Student: My target is a winged helix-turn-helix transcriptional regulator from unclassified Candidatus Naiadarchaeales, possibly just one domain of it.

Target: MKASELLEIIGDKYSAEILRVLHRRELNAIDIIRNTKIPPGVVYRKIHTLKNAGLIEIAGRPLTSANKRIWVFKSTIKASHIYYDGAKLKITIEKISGQKLSFED

Starting 90-residue minibinder: DDDDDDEFNEIQEEVFEIGDLEDEIERRLKGKSRSKRVRIRSLVRAYNIAMHVALLRLIENPSEEAFEVFRRFMREFKRELKRILREELS

In silico complex, binder last:
Amino acid sequence: MKASELLEIIGDKYSAEILRVLHRRELNAIDIIRNTKIPPGVVYRKIHTLKNAGLIEIAGRPLTSANKRIWVFKSTIKASHIYYDGAKLKITIEKISGQKLSFED
Amino acid sequence: DDDDDDEFNEIQEEVFEIGDLEDEIERRLKGKSRSKRVRIRSLVRAYNIAMHVALLRLIENPSEEAFEVFRRFMREFKRELKRILREELS
């Protein structure tokens, strides 16, 4: 993934709001919808984008008393640092796990 | 609130699969003619608009019948995306 693509993802208004609510606690998609004012279809689409970018992950699929599994999401991001000097764009992601990823265009 | 969690979890799985198919379609559209790209993107957009409306209605008024109607729609959407990949972008 290019740094510019990552910047577009984290700079998106709705994606940023989803990441903000997930920073505080783990939520399923319905809870995200209730804790934001984002249209439901947009929430579902942004979850897909954020998950594929590795910025959120499934926290668990606990087995309910009815033997069903529930998707609960969490943010993977502890911090991000963006460097731009007019020529080079570099994004460093520090994960909550301690993993550090660097993207440079 | 909790009474529909399992049903919405299944919807989330379907939305992930639809999204993966759409991502693959976009990858294969690279290098195709402008008219093919416009036509396929317009069709996929129409399905997505329908999905967004259906999700809003389902969240506002969930019922077993409403979930089944939504599942039939998602099967059709998925079937069409797979047809596009197999028949138009293979």
């Amino acid at each position: 993934m290019k740094a510019s693509e990552l910047l577009e993802i984290i700079g998106d208004k709705y994606s940023a709001e989803i990441l903000r609510v997930l920073h505080r606690r783990e939520l399923n998609a319905i809870d995200i919808i209730r804790n934001t004012k984002i249209p439901p279809g947009v929430v579902y689409r942004k979850i897909h984008t954020l998950k594929n970018a590795g910025l959120i992950e499934i926290a668990g699929r606990p087995l309910t008393s009815a033997n069903k599994r529930i998707w609960v999401f969490k943010s993977t991001i502890k911090a991000s640092h963006i460097y731009y000097d007019g020529a080079k764009l570099k994004i460093t992601i520090e994960k909550i796990s301690g993993q550090k990823l660097s993207f440079e265009d | 609130d909790d009474d529909d969690d399992d049903e919405f979890n299944e919807i989330q799985e379907e939305v992930f699969e639809i999204g993966d198919l759409e991502d693959e379609i976009e990858r294969r559209l690279k290098g195709k003619s402008r008219s093919k790209r416009v036509r396929i993107r317009s069709l996929v957009r129409a399905y997505n608009i329908a999905m967004h409306v259906a999700l809003l209605r389902l969240i506002e008024n969930p019922s077993e019948e409403a979930f089944e109607v939504f599942r039939r729609f998602m099967r059709e959407f998925k079937r069409e995306l797979k047809r596009i990949l197999r028949e138009e972008l293979s």

Where is the site?

Tutor: It spans target helices and a nearby loop and strand. All structures and binding effects here are a prediction model's presumably reasonable guesses, not measurements.

Student: The starting binder has no reliable pose, so its His52, in helix 2, has no known partners. Could p.His52Asp weaken the interaction?

Tutor: Unlikely; it should strengthen it greatly. Asp52 rests on target Pro40 and hydrogen-bonds to the Gly41 backbone, plausibly because a carboxylate suits the exposed amides where a helix begins. This becomes the incumbent, the best design so far, on which further changes build.

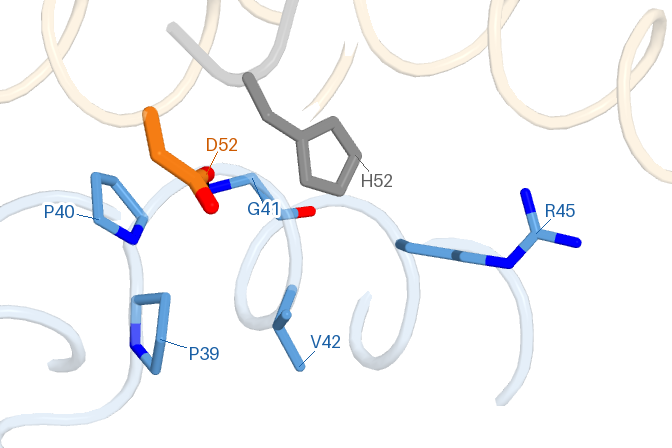
Position 52 in p.His52Asp near target Pro40 and Gly41, with the old side chain gray, the new orange and target residues blue. Throughout, dashed lines are the polar contacts of just the one model drawn; only those that persist from model to model count as bonds in the text.

Student: Binder Phe8, in helix 1, lies against target Ile30 and Ile70. Does p.Phe8Tyr improve binding?

Tutor: No, predicted binding is far worse. Tyrosine keeps those partners, but binder Asp5 and Asn9 stop packing against Ile70. The hydroxyl may suit this greasy patch poorly.

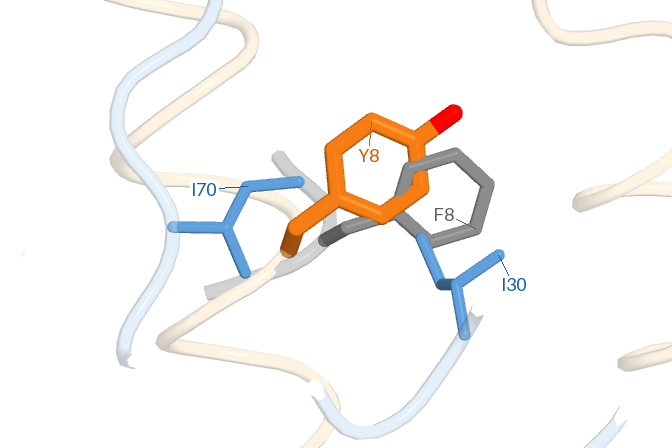
The p.Phe8Tyr change beside target Ile30 and Ile70.

Student: Phe16, also in helix 1, meets target Tyr44, Ile47 and His48. Is p.Phe16Met an upgrade?

Tutor: No, a large predicted downgrade. Methionine retains only His48, suggesting that a flexible chain cannot cover this surface as the ring does.

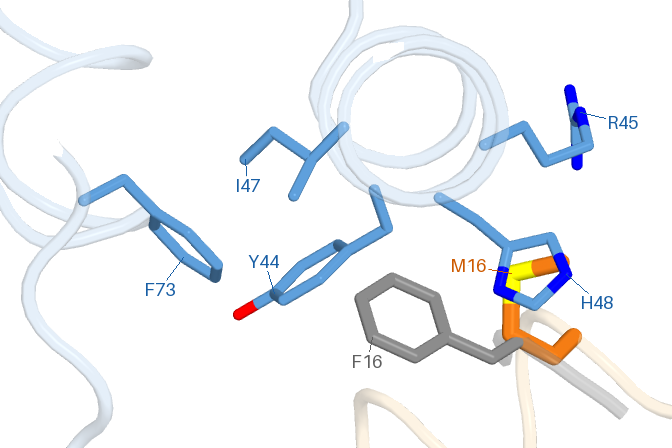
The p.Phe16Met change with target Tyr44, Ile47 and His48.

Student: Binder Asp2 touches target Lys68, Asp5 touches Lys68, Arg69 and Ile70, Asp20 hydrogen-bonds to His48, and Leu56 meets Pro40. How does binding shift, if at all, with p.Asp2Tyr/p.Asp5Asn/p.Asp20Ile/p.Leu56Val?

Tutor: It shifts sharply downward in the model. Tyr2 and Ile20 lack steady partners, Asn5 loses Lys68, and Val56 keeps Pro40. Removing acids near a basic surface may hurt, but no change is isolated.

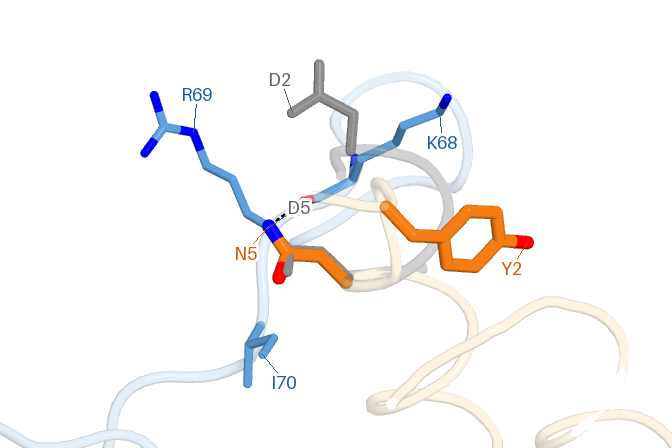
The p.Asp2Tyr/p.Asp5Asn changes near target Lys68, Arg69 and Ile70.

Student: Leu55, in helix 2, sits against target Pro40 and Tyr44. Could p.Leu55Tyr weaken the interaction?

Tutor: Yes, it likely weakens it greatly. No reliable pose remains, so crowding by the larger ring is only a guess.

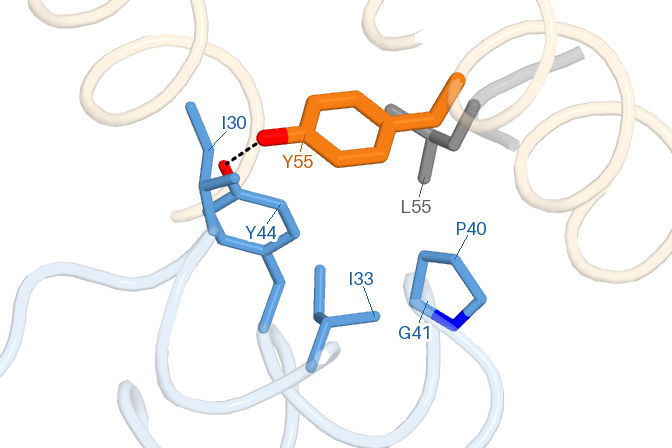
The p.Leu55Tyr change near target Pro40 and Tyr44.

Student: Back to Phe16, against target Tyr44, Ile47 and His48. Does p.Phe16Leu improve binding?

Tutor: No, computed binding falls steeply. Leucine also keeps only His48, and binder Asp20 loses its hydrogen bond there. Hydrophobicity alone seems insufficient.

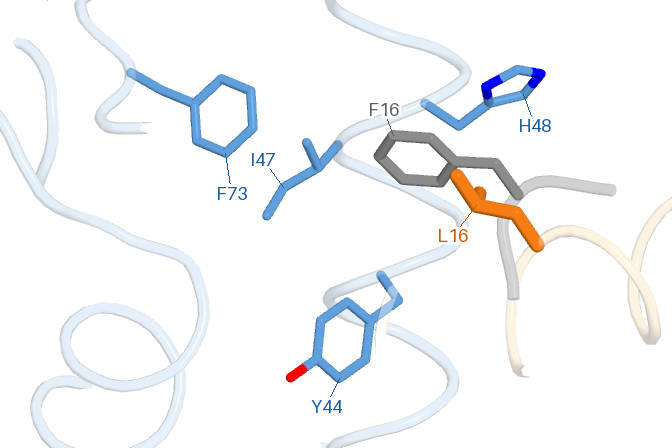
The p.Phe16Leu change with target Tyr44, Ile47 and His48.

Student: Glu22, in helix 1, forms a salt bridge with target Arg45. Is p.Glu22Lys an upgrade?

Tutor: No, a predicted downgrade. Lysine puts a positive charge beside Arg45, probably repelling it, and binder Asp52 leaves Pro40.

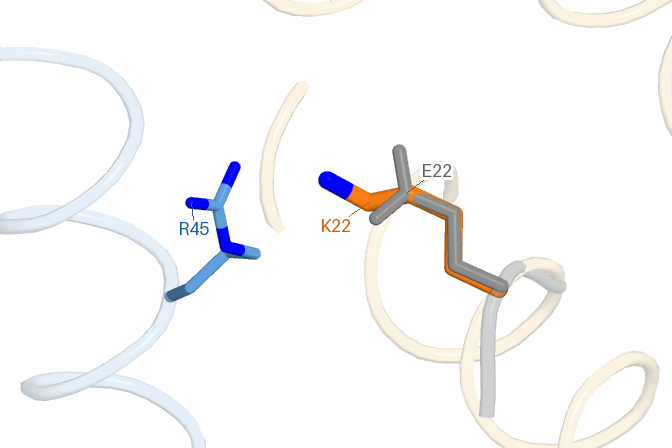
The p.Glu22Lys change beside target Arg45.

Student: Binder Asn9 hydrogen-bonds to the target backbone at Arg69 and Trp71, Glu13 touches Trp71, and Leu55 and Leu56 meet Pro40. How does binding shift with p.Asn9Trp/p.Glu13Gln/p.Leu55Met/p.Leu56Gln?

Tutor: Far downward, the model predicts. Trp9 reaches target Ser65 but loses the Trp71 bond, while the other changed positions keep their partners. The pose moves, perhaps to accommodate tryptophan, though blame cannot be assigned.

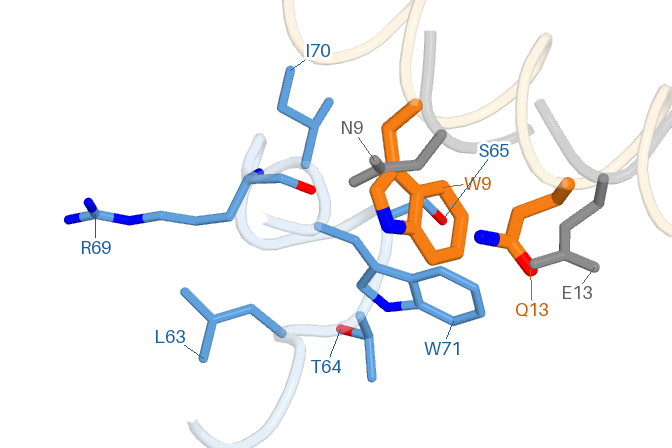
The p.Asn9Trp/p.Glu13Gln changes near target Ser65, Arg69, Ile70 and Trp71.

Student: Binder Asp5 lies along target residues 68 to 70, Asn9 has those backbone bonds, Val15 touches Tyr44, and Gly31 has no steady partner. Could p.Asp5Leu/p.Asn9Gln/p.Val15Leu/p.Gly31Ser weaken the interaction?

Tutor: Unlikely; it should strengthen it. In a shifted pose, Leu5 meets target Ile30 and Thr64, Gln9 keeps the Trp71 backbone bond, Leu15 stays on Tyr44, and Ser31 remains free. Binder Gln12 and Phe16 gain Trp71, though Phe16 leaves Tyr44. Better nonpolar packing may explain it, but the changes share the credit. This is the new incumbent.

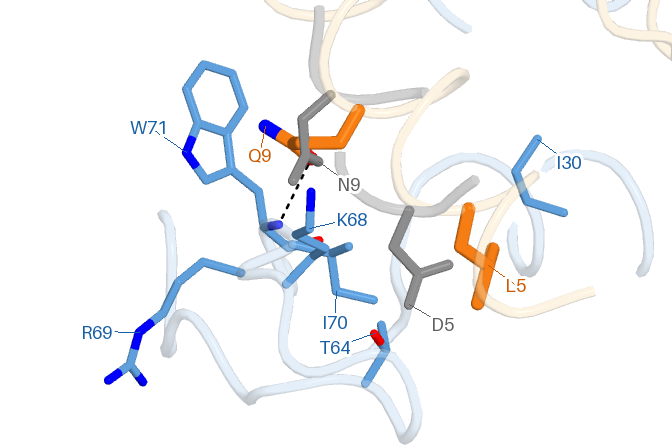
The p.Asp5Leu/p.Asn9Gln changes near target Ile30, Thr64, Ile70 and Trp71.

Student: With Leu5 and Gln9 so placed, and binder Asn48 just grazing target Arg45, does p.Leu5Phe/p.Gln9Met/p.Asn48Phe improve binding?

Tutor: No, it is predicted to be much worse. Phe5 moves to target Asn28 and Ile70, Phe48 leans on Arg45, and Met9 loses Trp71. Methionine cannot replace the amide's hydrogen bond, which may contribute.

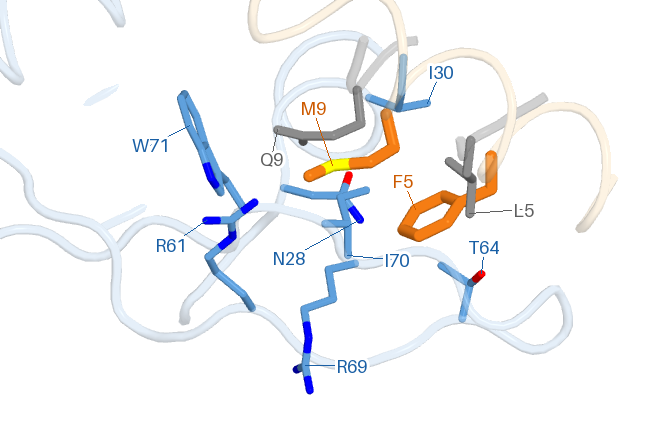
The p.Leu5Phe/p.Gln9Met changes near target Asn28, Ile30, Ile70 and Trp71.

Student: Binder Asp6 rests against target Lys68. Is p.Asp6Glu an upgrade?

Tutor: No, more of a predicted sidegrade. Glutamate keeps the charge and the contact, so length seems unimportant. The incumbent keeps aspartate.

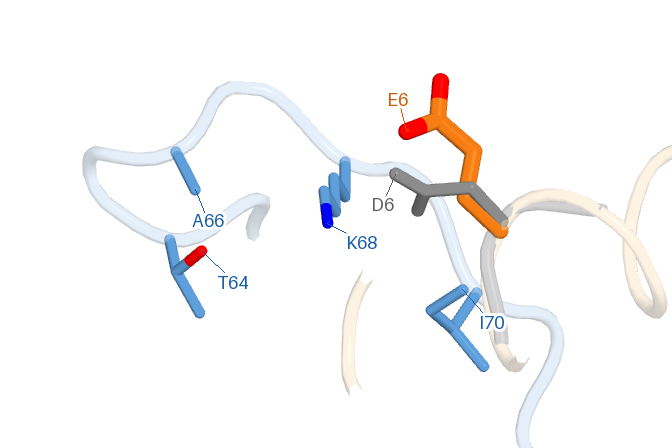
The p.Asp6Glu change beside target Lys68.

Student: Besides Asp6 on Lys68, binder Phe8 touches target Ile30, and Gln12 meets Tyr44, Trp71 and Phe73. How does binding shift with p.Asp6Val/p.Phe8Tyr/p.Gln12Arg?

Tutor: Steeply downward in the prediction, leaving no trustworthy pose. Tyr8 already fares badly alone, and arginine may fit poorly among those rings, but their shares are unknown.

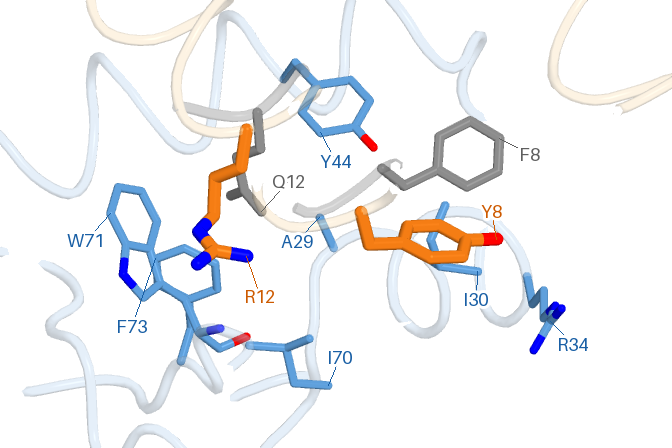
The p.Phe8Tyr/p.Gln12Arg changes, overlaid on the incumbent's pose, near target Ile30, Tyr44, Trp71 and Phe73.

Student: Binder Gln9 bonds to target Trp71, Phe16 covers Ile47, His48 and Trp71, and Asp20 bonds to His48. Could p.Gln9Ala/p.Phe16Ala/p.Asp20Val weaken the interaction?

Tutor: Yes, it likely weakens it severely. Ala9 keeps only Ile70, Ala16 only Trp71, and Val20 scarcely reaches His48. Binder Asp6 finds new hydrogen bonds in the target loop, apparently too little compensation.

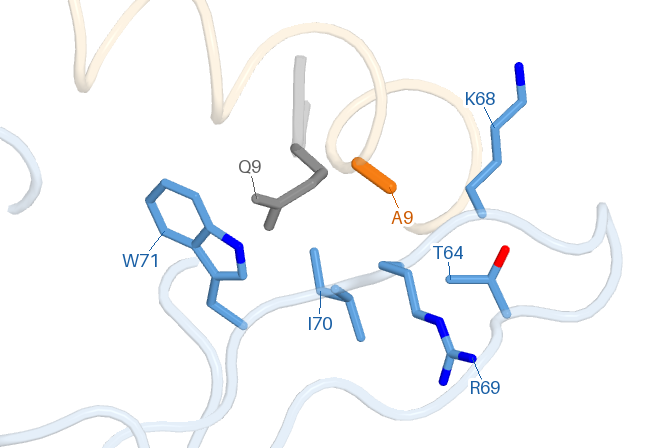
The p.Gln9Ala change near target Ile70 and Trp71.

Student: Binder Asp2 hydrogen-bonds to target Ser65, Gly19 hardly touches His48, and Ile59 meets Pro40. Does p.Asp2Ser/p.Gly19Phe/p.Ile59Val improve binding?

Tutor: Yes, in the model, making this the incumbent. Ser2 lets go, Val59 keeps Pro40, and Phe19 lies across target Tyr44, Arg45 and His48. Arg45 trades its salt bridge with binder Asp52 for one with Glu22, and hydrogen-bonds to binder Asn48. A ring filling the space left by glycine is a plausible cause, though not isolated.

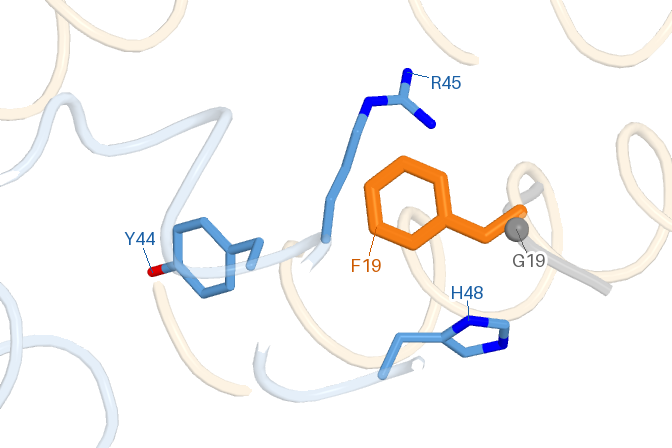
The p.Gly19Phe change with target Tyr44, Arg45 and His48.

Student: Binder Leu55 still touches target Pro40 and Tyr44. Is p.Leu55Asn an upgrade?

Tutor: No, a computed sidegrade, and it is not kept. Asparagine holds Tyr44 but loses Pro40, suggesting that size matters more than hydrophobicity here.

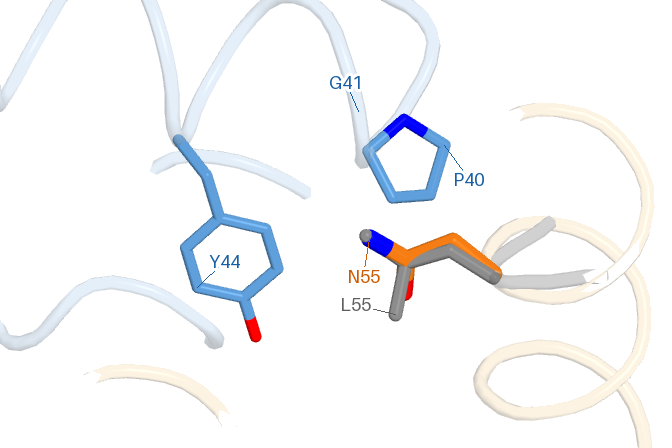
The p.Leu55Asn change near target Pro40 and Tyr44.

Student: With Phe19 and Leu55 as described, and Asp20 bonded to target His48, how does binding shift with p.Phe19Tyr/p.Asp20Glu/p.Leu55Ile?

Tutor: It isn't expected to shift appreciably. Tyr19 keeps the same partners, Glu20 adds a hydrogen bond to target Asn52, and Ile55 adds Gly41. These conservative swaps seem tolerated together, but the incumbent stays.

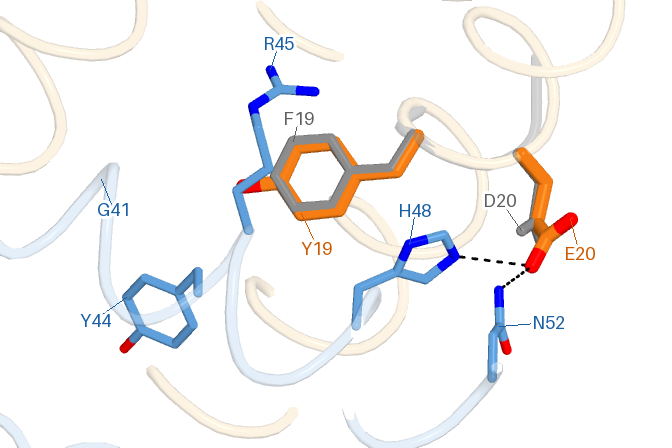
The p.Phe19Tyr/p.Asp20Glu changes near target Tyr44, Arg45, His48 and Asn52.

Student: Binder Leu15 touches target Tyr44, Asp20 bonds to His48, Glu22 pairs with Arg45, and Asp52 now only brushes Gly41. Could p.Leu15Lys/p.Asp20Gln/p.Glu22Thr/p.Asp52Tyr weaken the interaction?

Tutor: Yes, it likely weakens it greatly, and no dependable pose emerges. Losing acids and adding lysine may disfavor this basic region, or tyrosine may crowd Gly41.

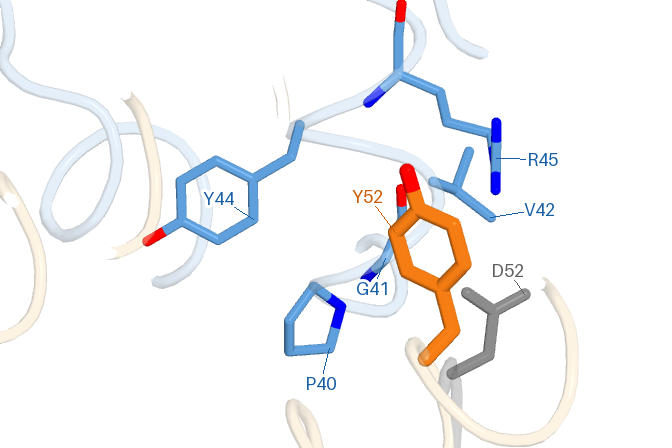
The p.Asp52Tyr change, overlaid on the incumbent's pose, near target Pro40, Gly41 and Arg45.

Student: Binder Phe8 touches target Ile30, Gln9 bonds to Trp71, and Phe16 covers Ile47, His48 and Trp71. Does p.Phe8Leu/p.Gln9Arg/p.Phe16Trp improve binding?

Tutor: No, predicted binding is worse. Leu8 keeps Ile30 and Trp16 adds target Lys51 and Phe73, but Arg9 loses Trp71, and binder Leu5 and Asp6 lose their packing. Those losses may outweigh the larger ring's reach.

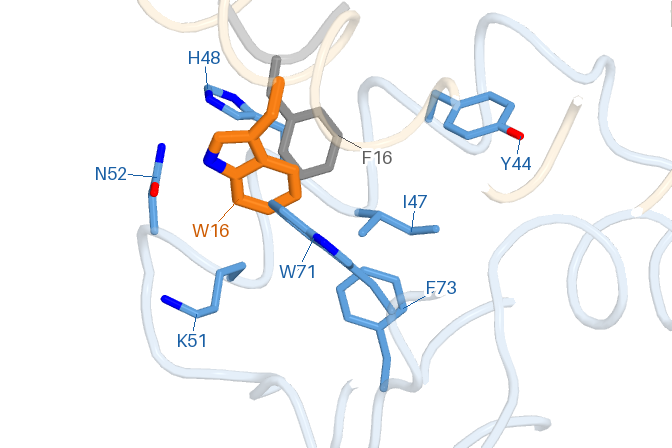
The p.Phe16Trp change with target Ile47, His48, Lys51, Trp71 and Phe73.

Student: Binder Glu22 pairs with target Arg45. Is p.Glu22Leu an upgrade?

Tutor: No, a predicted sidegrade, so Glu22 stays. Leucine has no steady partner, but binder Asp52 takes over the salt bridge. Lysine's penalty therefore probably reflects repulsion more than the missing bridge.

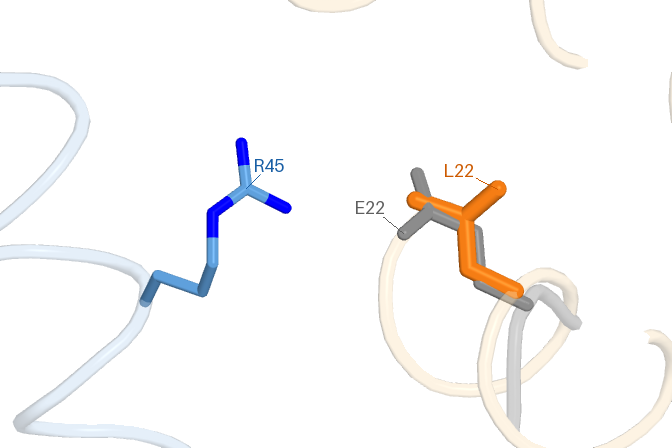
The p.Glu22Leu change beside target Arg45.

Student: Which design is best overall?

Tutor: The incumbent, carrying p.Asp2Ser/p.Asp5Leu/p.Asn9Gln/p.Val15Leu/p.Gly19Phe/p.Gly31Ser/p.His52Asp/p.Ile59Val. It has a confident modelled interface and is predicted to bind far better than the start.

Final sequence: DSDDLDEFQEIQEELFEIFDLEDEIERRLKSKSRSKRVRIRSLVRAYNIAMDVALLRLVENPSEEAFEVFRRFMREFKRELKRILREELS

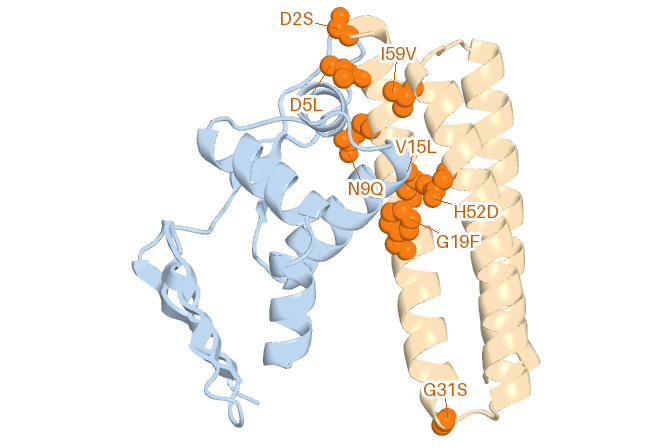
The final complex, with the target pale blue, the binder pale orange and side chains differing from the start as orange spheres.

Student: What does this target want from a binder?

Tutor: The predictions favor an interface carried mainly by helix 1. Binder Leu5 and Phe8 cover the target's Ile30 and Ile70 patch, an amide at 9 bonds to the Trp71 backbone, and Gln12 and Leu15 meet Tyr44. Phenylalanine at 16 and an aromatic ring at 19 flank target His48, which also bonds to an acid at 20.

On helix 2, they favor aspartate at 52 and modestly sized side chains at 55, 56 and 59 around target Pro40. Target Arg45 appears content with an acid from binder position 22 or 52.

They disfavor tyrosine at 8 or 55, methionine or leucine at 16, and lysine at 22. Every variant lacking the amide at 9 is also predicted to bind worse, though each carries other changes.